Side-chain changes in a minibinder against a Ferrovibrio DUF427 protein

A loop tyrosine stood out on the target, a DUF427 domain-containing protein from Ferrovibrio, because several side chains of the 63-residue starting minibinder gathered around it. All structures and effects on binding described here were computed, and none was measured.

Target sequence: MANTQQAAAKAKLEGKSRGKKQLEPDAKHPITVDEFPGRVRVAFNGHLIANTANAVRLQEADYPPVYYIPRHDCDWRLFTPSDHTSHCPYKGEASYFHLDVDGKRAKDAVWSYEEPNTAVSRIGGFVAFYPDRVDRIEAD

Starting binder: GRRVIPVFDEDLEAWFLHILNERGRIIGPRELVLFVEDMPGVSPEELLQIARRAAAERLESMQ

Here is the predicted structure of the unmutated complex.
């Protein structure tokens, strides 16, 4: 029984070995996503580029929490697609965006999991911001 | 400023890039470089150098 389950799990992982492996969060690598009851605001170069009461908060392992914001609560005109992508076995493939506000650019300041792994499906299409690439992220 | 360092994940046997602030805190998603199982015949030392080069290139791309 256990050897068959281990073999099946290993075969699943090997089927995704070309850099697209999917792993489930567990006690060694926990991930939770919860609705954030407050408001999140993001400011860059004198503009409020995001303002939402509908954020979710993702907590992964011992990393600082990350607020994911629905796109419709962002000033999307200020976002420019980046060529960069990255992969996380637990969350999936991330796309990136630059911010452009009044001639100031923050490169790769924003990321999004367009089609996240099922365990974190709630962040699908939401965006998150690097705190060092914006002026402020406020969560009240 | 921002730092990008390669970090080996022993449980996954994989190299990742960690994007850190000046205080060494993770500030964004970690980025997969490679799994060891995808690199048959490549020594651990060579894998480390691949990961280091990826980190330098990533940091430069962010400038």
């Amino acid at each position: 029984m256990a050897n068959t389950q281990q073999a099946a799990a290993k075969a699943k992982l090997e089927g995704k070995s070309r850099g697209k492996k999917q792993l489930e969060p567990d006690a060694k690598h926990p991930i939770t996503v919860d609705e954030f009851p407050g408001r999140v605001r993001v400011a860059f170069n004198g503009h409020l580029i995001a303002n939402t009461a509908n954020a979710v908060r993702l907590q992964e392992a011992d990393y600082p929490p990350v607020y994911y914001i629905p796109r419709h609560d962002c000033d999307w005109r200020l976002f420019t697609p980046s060529d960069h992508t990255s992969h996380c076995p637990y969350k999936g493939e991330a796309s990136y965006f630059h911010l452009d506000v009044d001639g100031k650019r923050a490169k790769d300041a924003v990321w999004s999991y367009e089609e996240p792994n099922t365990a974190v499906s709630r962040i699908g299409g939401f965006v998150a911001f690097y705190p060092d690439r914006v002026d402020r992220i406020e969560a009240d | 400023g921002r730092r990008v360092i390669p970090v080996f994940d022993e449980d996954l046997e994989a190299w990742f890039l960690h994007i850190l602030n000046e205080r060494g805190r993770i500030i964004g998603p970690r980025e997969l470089v490679l799994f060891v199982e995808d690199m048959p015949g490549v020594s651990p030392e060579e894998l480390l150098q691949i990961a280091r080069r990826a980190a330098a290139e990533r940091l430069e791309s962010m400038q």

That tyrosine, Tyr130, lay against binder Arg2, Ile19, Ile27 and Pro29. The binder's third strand made a backbone hydrogen bond from Leu32 to target His87, and binder Glu31 and Arg58 both hydrogen-bonded to target His84. Each round made one change to the current lead, the best design up to that point, and was judged against it.

Round 1. With tyrosine in place of binder Arg58, the predicted interface became far weaker. From the binder's helix, arginine had rested against target His84, hydrogen-bonded to it and formed a salt bridge with target Asp108. The variant could not be placed reliably on the target, perhaps because a rigid, neutral ring offered neither arginine's charge nor its flexible reach.

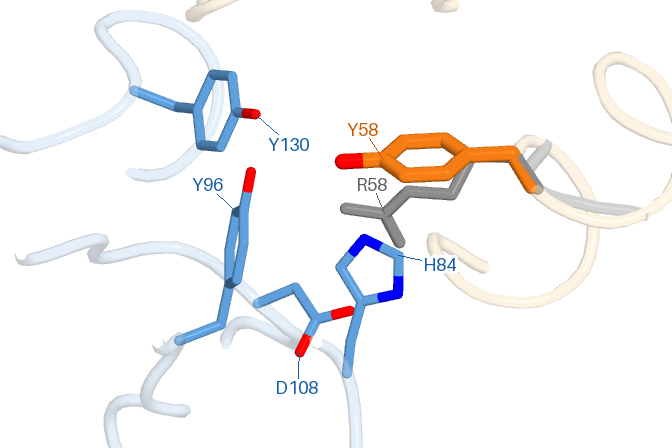
Tyrosine (orange) in place of Arg58 (gray), laid onto the earlier design's pose, with target His84, Tyr96, Asp108 and Tyr130 in blue. The close-ups each come from a single predicted structure, whose polar contacts are dashed; the text goes by what most predictions agree on, which may be fewer bonds.

Round 2. As a result of methionine in place of binder Ile26, predicted affinity was gained. Both side chains leaned on target Tyr63 from a binder loop, and binder Arg2 now also packed against target Asp132. Unbranched, flexible methionine may have fitted the aromatic ring more comfortably. This design became the current lead.

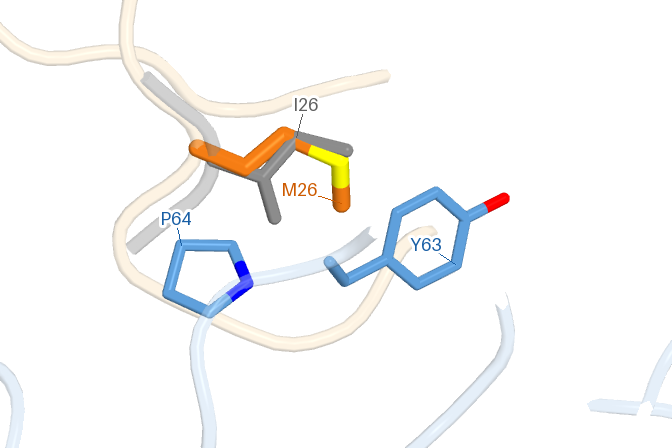
Methionine in place of Ile26, with target Tyr63 and Pro64.

Round 3. What arginine in place of binder Leu48 did was boost predicted binding, and the change was kept. This helix position had no lasting contact with the target before or after, so the contacts did not explain the gain. A charged side chain may simply have suited that part of the binder better.

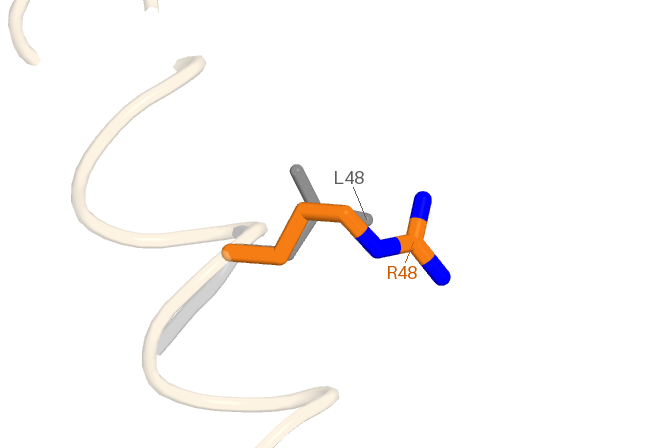
Arginine in place of Leu48, with the old binder laid onto the new pose and no target residue close enough to draw.

Round 4. The entry for histidine in place of binder Arg58 was strongly unfavorable for predicted binding. In the current lead, arginine lay against target His84 and hydrogen-bonded to it, whereas the variant had no dependable bound arrangement. Histidine, being shorter and mostly uncharged, probably could not stand in for a long, positive side chain.

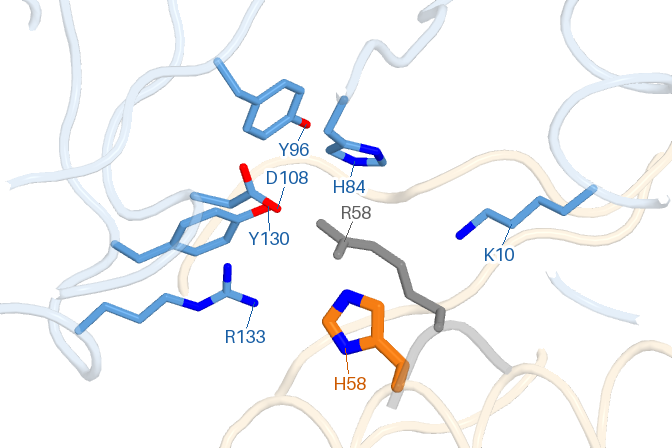
Histidine in place of Arg58, with target residues including His84, Tyr96, Asp108 and Tyr130.

Round 5. The outcome of asparagine in place of binder Pro29 was a loss in modelled engagement of the target. The loop proline had sat against target Trp111 and Tyr130. Asparagine kept Trp111, left Tyr130, touched target Tyr113 and hydrogen-bonded to both Tyr113 and Tyr96. Elsewhere, binder Ile19 picked up target Tyr130 and binder Arg58 bridged to target Asp108, while binder Arg2 and Arg25 lost target Tyr130 and Pro64, respectively. The new hydrogen bonds apparently did not repay the loss of proline's rigid, nonpolar ring.

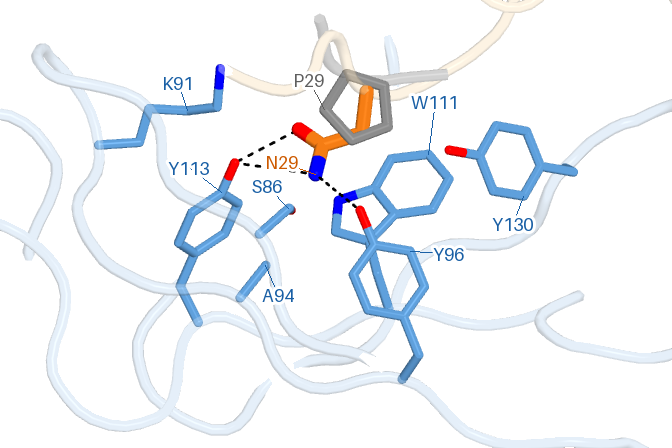
Asparagine in place of Pro29, with target residues including Tyr96, Trp111, Tyr113 and Tyr130.

Round 6. Tyrosine in place of Leu59 in the binder, compared with the current lead, produced tighter predicted binding. Neither helix residue held a steady target contact. However, neighboring Arg58 regained its salt bridge to target Asp108, and binder Ile19 returned to target Tyr130. Packing was lost between binder Arg2 and target Asp132, and between binder Arg25 and target Pro64. The benefit was probably indirect, perhaps through the seating of the helix, and Tyr59 was carried forward.

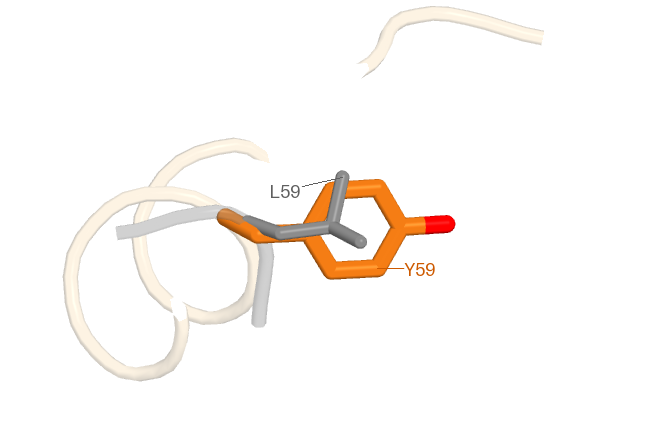
Tyrosine in place of Leu59, with no target residue near enough to draw.

Round 7. With glutamine in place of binder Leu12, the modelled interface became much weaker. Leucine had nestled against target Leu23 and Tyr90 from a loop. Glutamine still touched Leu23 but met Tyr90 through a hydrogen bond. Binder Asp11 also lost its salt bridge to target Lys28, while binder Arg2 gained packing against target Asp132. This patch seemed to prefer a hydrophobic partner to a polar amide.

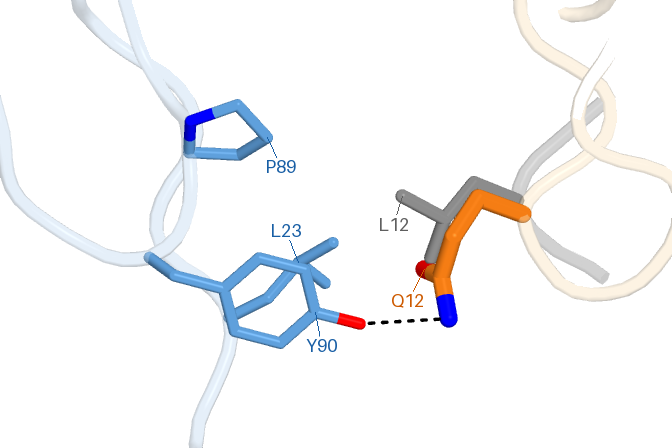
Glutamine in place of Leu12, with target Leu23, Pro89 and Tyr90.

Round 8. As a result of valine in place of binder Ile5, predicted affinity was neither appreciably gained nor lost. Neither residue engaged the target steadily from the first strand. Both are beta-branched and well suited to strands, which may be why the smaller one was tolerated. Ile5 stayed.

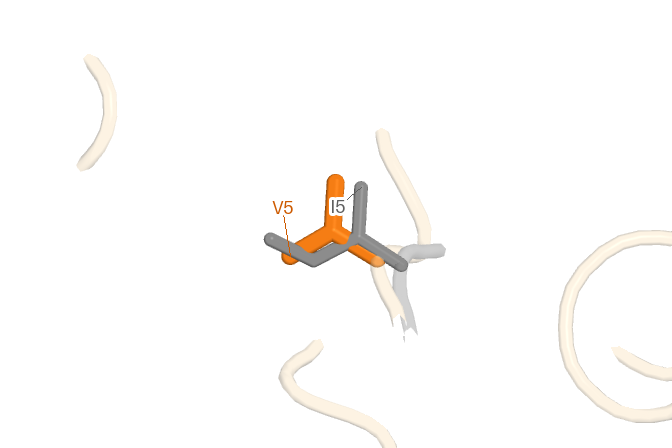
Valine in place of Ile5, with no target residue within drawing range.

Round 9. What aspartate in place of binder Asn21 did, basically, was leave predicted binding as it was. The change added a negative charge to a loop while preserving the side chain's shape. With no persistent target contact in either form, the charge seemed to have little to act on, and Asn21 was retained.

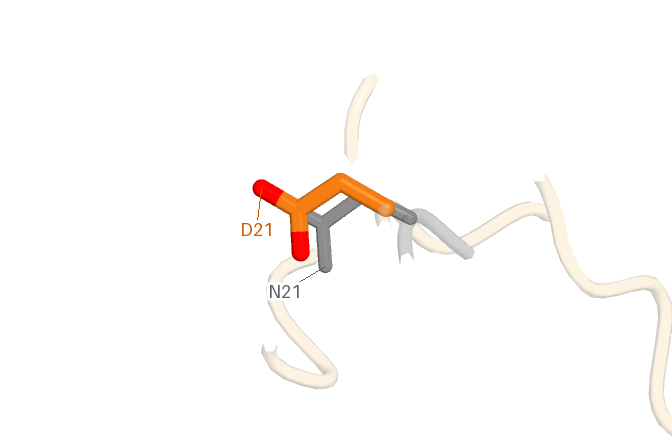
Aspartate in place of Asn21, with no target residue close enough to show.

Round 10. The entry for threonine in place of binder Ile19 was favorable for predicted binding. From the second strand, threonine lay against target Tyr130 as isoleucine had, while binder Pro29 lost its contact with that ring. A smaller, more polar residue that kept the beta branch may have suited Tyr130, although the contacts alone did not explain the gain. The variant became the current lead.

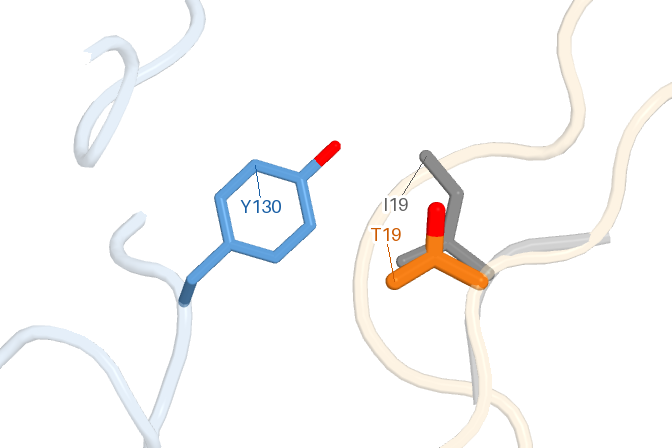
Threonine in place of Ile19, with target Tyr130.

Round 11. The outcome of glutamate in place of binder Arg58 was a large loss in computed engagement. Glutamate still hydrogen-bonded to target His84, but the packing there and the salt bridge to target Asp108 disappeared. Binder Glu31 lost its hydrogen bonds to target His84 and Tyr96, and target Tyr130 traded binder Thr19 for Pro29. A negative charge near Asp108 plausibly unsettled the whole polar cluster.

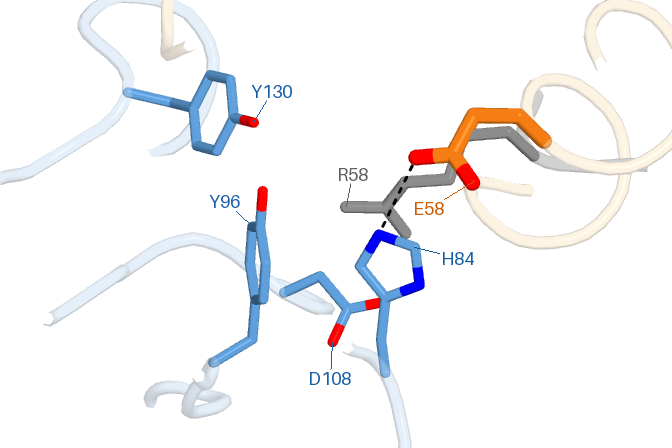
Glutamate in place of Arg58, with target His84, Tyr96, Asp108 and Tyr130.

Round 12. Tyrosine in place of Arg58 in the binder, this time compared with a lead carrying Tyr59 beside it, produced far looser predicted binding. Arginine had engaged target His84 and Asp108, and without it there was again no trustworthy placement. The gains made elsewhere had evidently not made this residue dispensable.

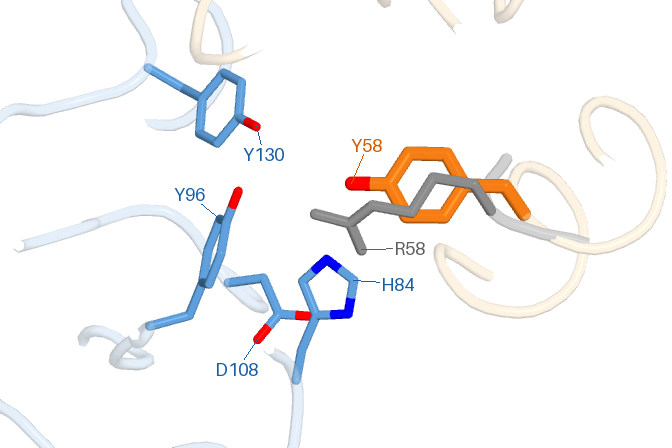
Tyrosine in place of Arg58, with target His84, Tyr96, Asp108 and Tyr130.

Round 13. With tyrosine in place of binder Phe35, the predicted interface became neither clearly stronger nor weaker. Phenylalanine, in the third strand, had touched target Lys21 and Pro89, and tyrosine kept only Lys21. The added hydroxyl and the missing proline contact appeared to matter little, and the current lead kept Phe35.

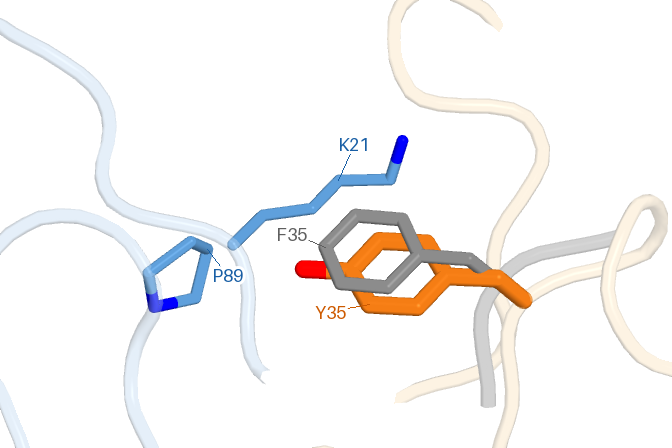
Tyrosine in place of Phe35, with target Lys21 and Pro89.

Round 14. As a result of methionine in place of binder Leu34, computed affinity stayed about level. Both residues reached from the third strand to Leu13 in a target helix. Either nonpolar side chain seemed adequate for this hydrophobic contact, and Leu34 remained.

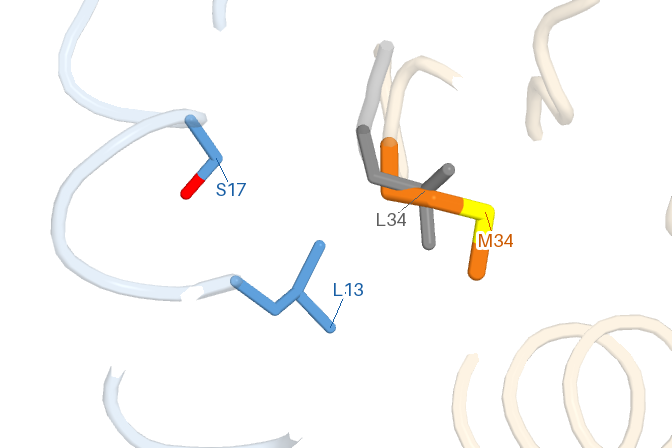
Methionine in place of Leu34, with target Leu13 and Ser17.

Round 15. What tryptophan in place of binder Phe16 did was reduce predicted binding. Phenylalanine, in the second strand, had rested on target Pro89. Tryptophan kept that contact and added target Cys88, so no lost contact accounted for the result. The larger ring may have been harder to accommodate, and it was not adopted.

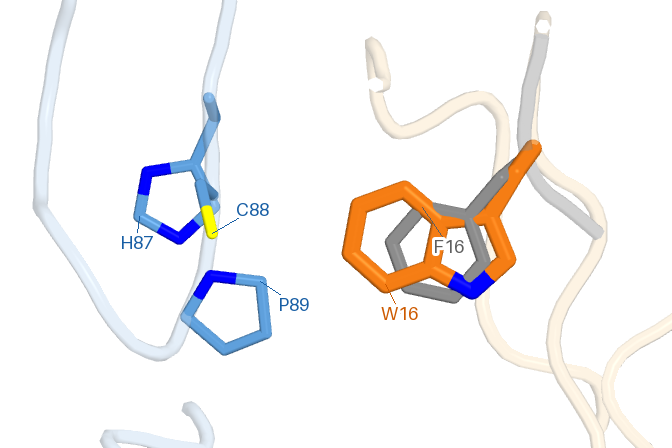
Tryptophan in place of Phe16, with target His87, Cys88 and Pro89.

Round 16. The entry for leucine in place of binder Met39 was roughly neutral for predicted binding. Methionine had extended from a loop to target Ala9 and Leu13, whereas the shorter, branched leucine found no stable partner. The backbone hydrogen bond from binder Met62 to target Arg133 also went. These contacts seemed to contribute little, though Met39 stayed in the current lead.

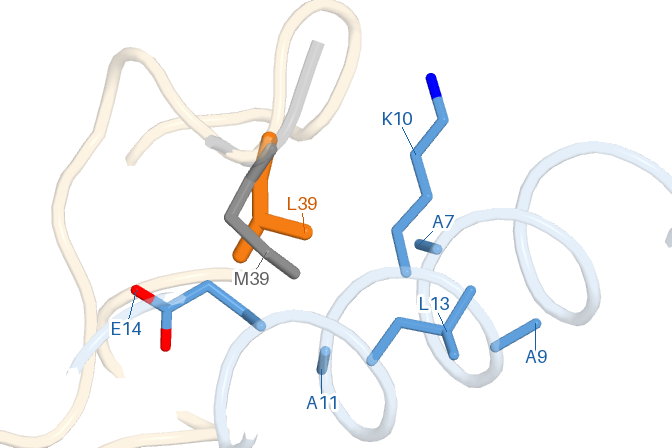
Leucine in place of Met39, with target residues including Ala9, Lys10 and Leu13.

Round 17. The outcome of glutamate in place of binder Asp11 was essentially no change in modelled engagement. The loop aspartate had formed a salt bridge with target Lys28, which the longer glutamate only grazed. Either the bridge mattered little or a nearby negative charge sufficed. Asp11 was retained.

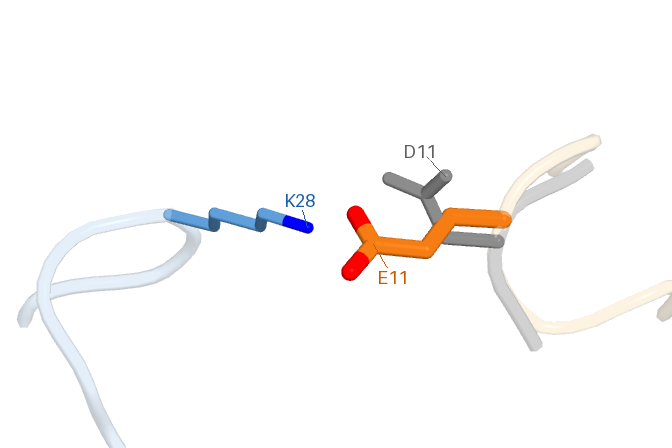
Glutamate in place of Asp11, with target Lys28.

Round 18. Glutamine in place of Phe35 in the binder, compared with the current lead, produced looser predicted binding. Glutamine stayed against target Lys21 and lost target Pro89. Tyrosine had lost the same contact without a clear penalty, so the likelier cause was removal of the aromatic ring, which offers a broad surface to the hydrocarbon stem of a lysine.

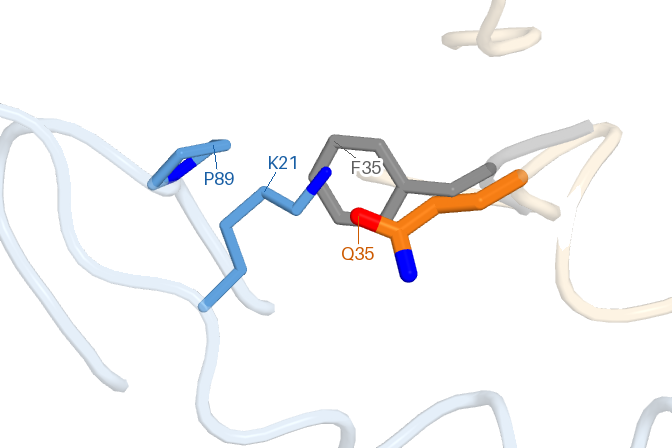
Glutamine in place of Phe35, with target Lys21 and Pro89.

The best design overall came from round 10. It carried threonine in place of Ile19, methionine in place of Ile26, arginine in place of Leu48 and tyrosine in place of Leu59. It was predicted to bind far better than the starting binder, and its interface was modelled with confidence.

Final binder: GRRVIPVFDEDLEAWFLHTLNERGRMIGPRELVLFVEDMPGVSPEELRQIARRAAAERYESMQ

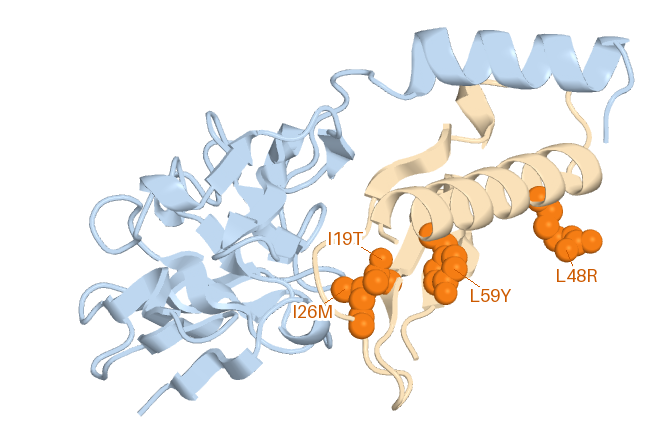
The whole final complex, with the target pale blue, the binder pale orange and the side chains that differ from the start as orange spheres.

Above all, the predictions favored arginine at binder position 58, facing target His84 and Asp108, and hydrophobic leucine at 12, against target Leu23 and Tyr90. They also favored proline at 29 on target Trp111, phenylalanine at 16 on target Pro89, an aromatic ring at 35 beside target Lys21, methionine at 26 on target Tyr63 and threonine at 19 on target Tyr130. Binder Arg48 and Tyr59 helped without steady target contacts. Binder Glu31 and Leu32 made the same hydrogen bonds in the starting and final designs, but neither was varied.

The predictions argued against tyrosine, histidine or glutamate at binder position 58, polar amides at 12, 29 and 35, and a bulkier ring at 16. On this target, a new hydrogen bond did not make up for replacing a well-fitted nonpolar side chain in either round where one appeared.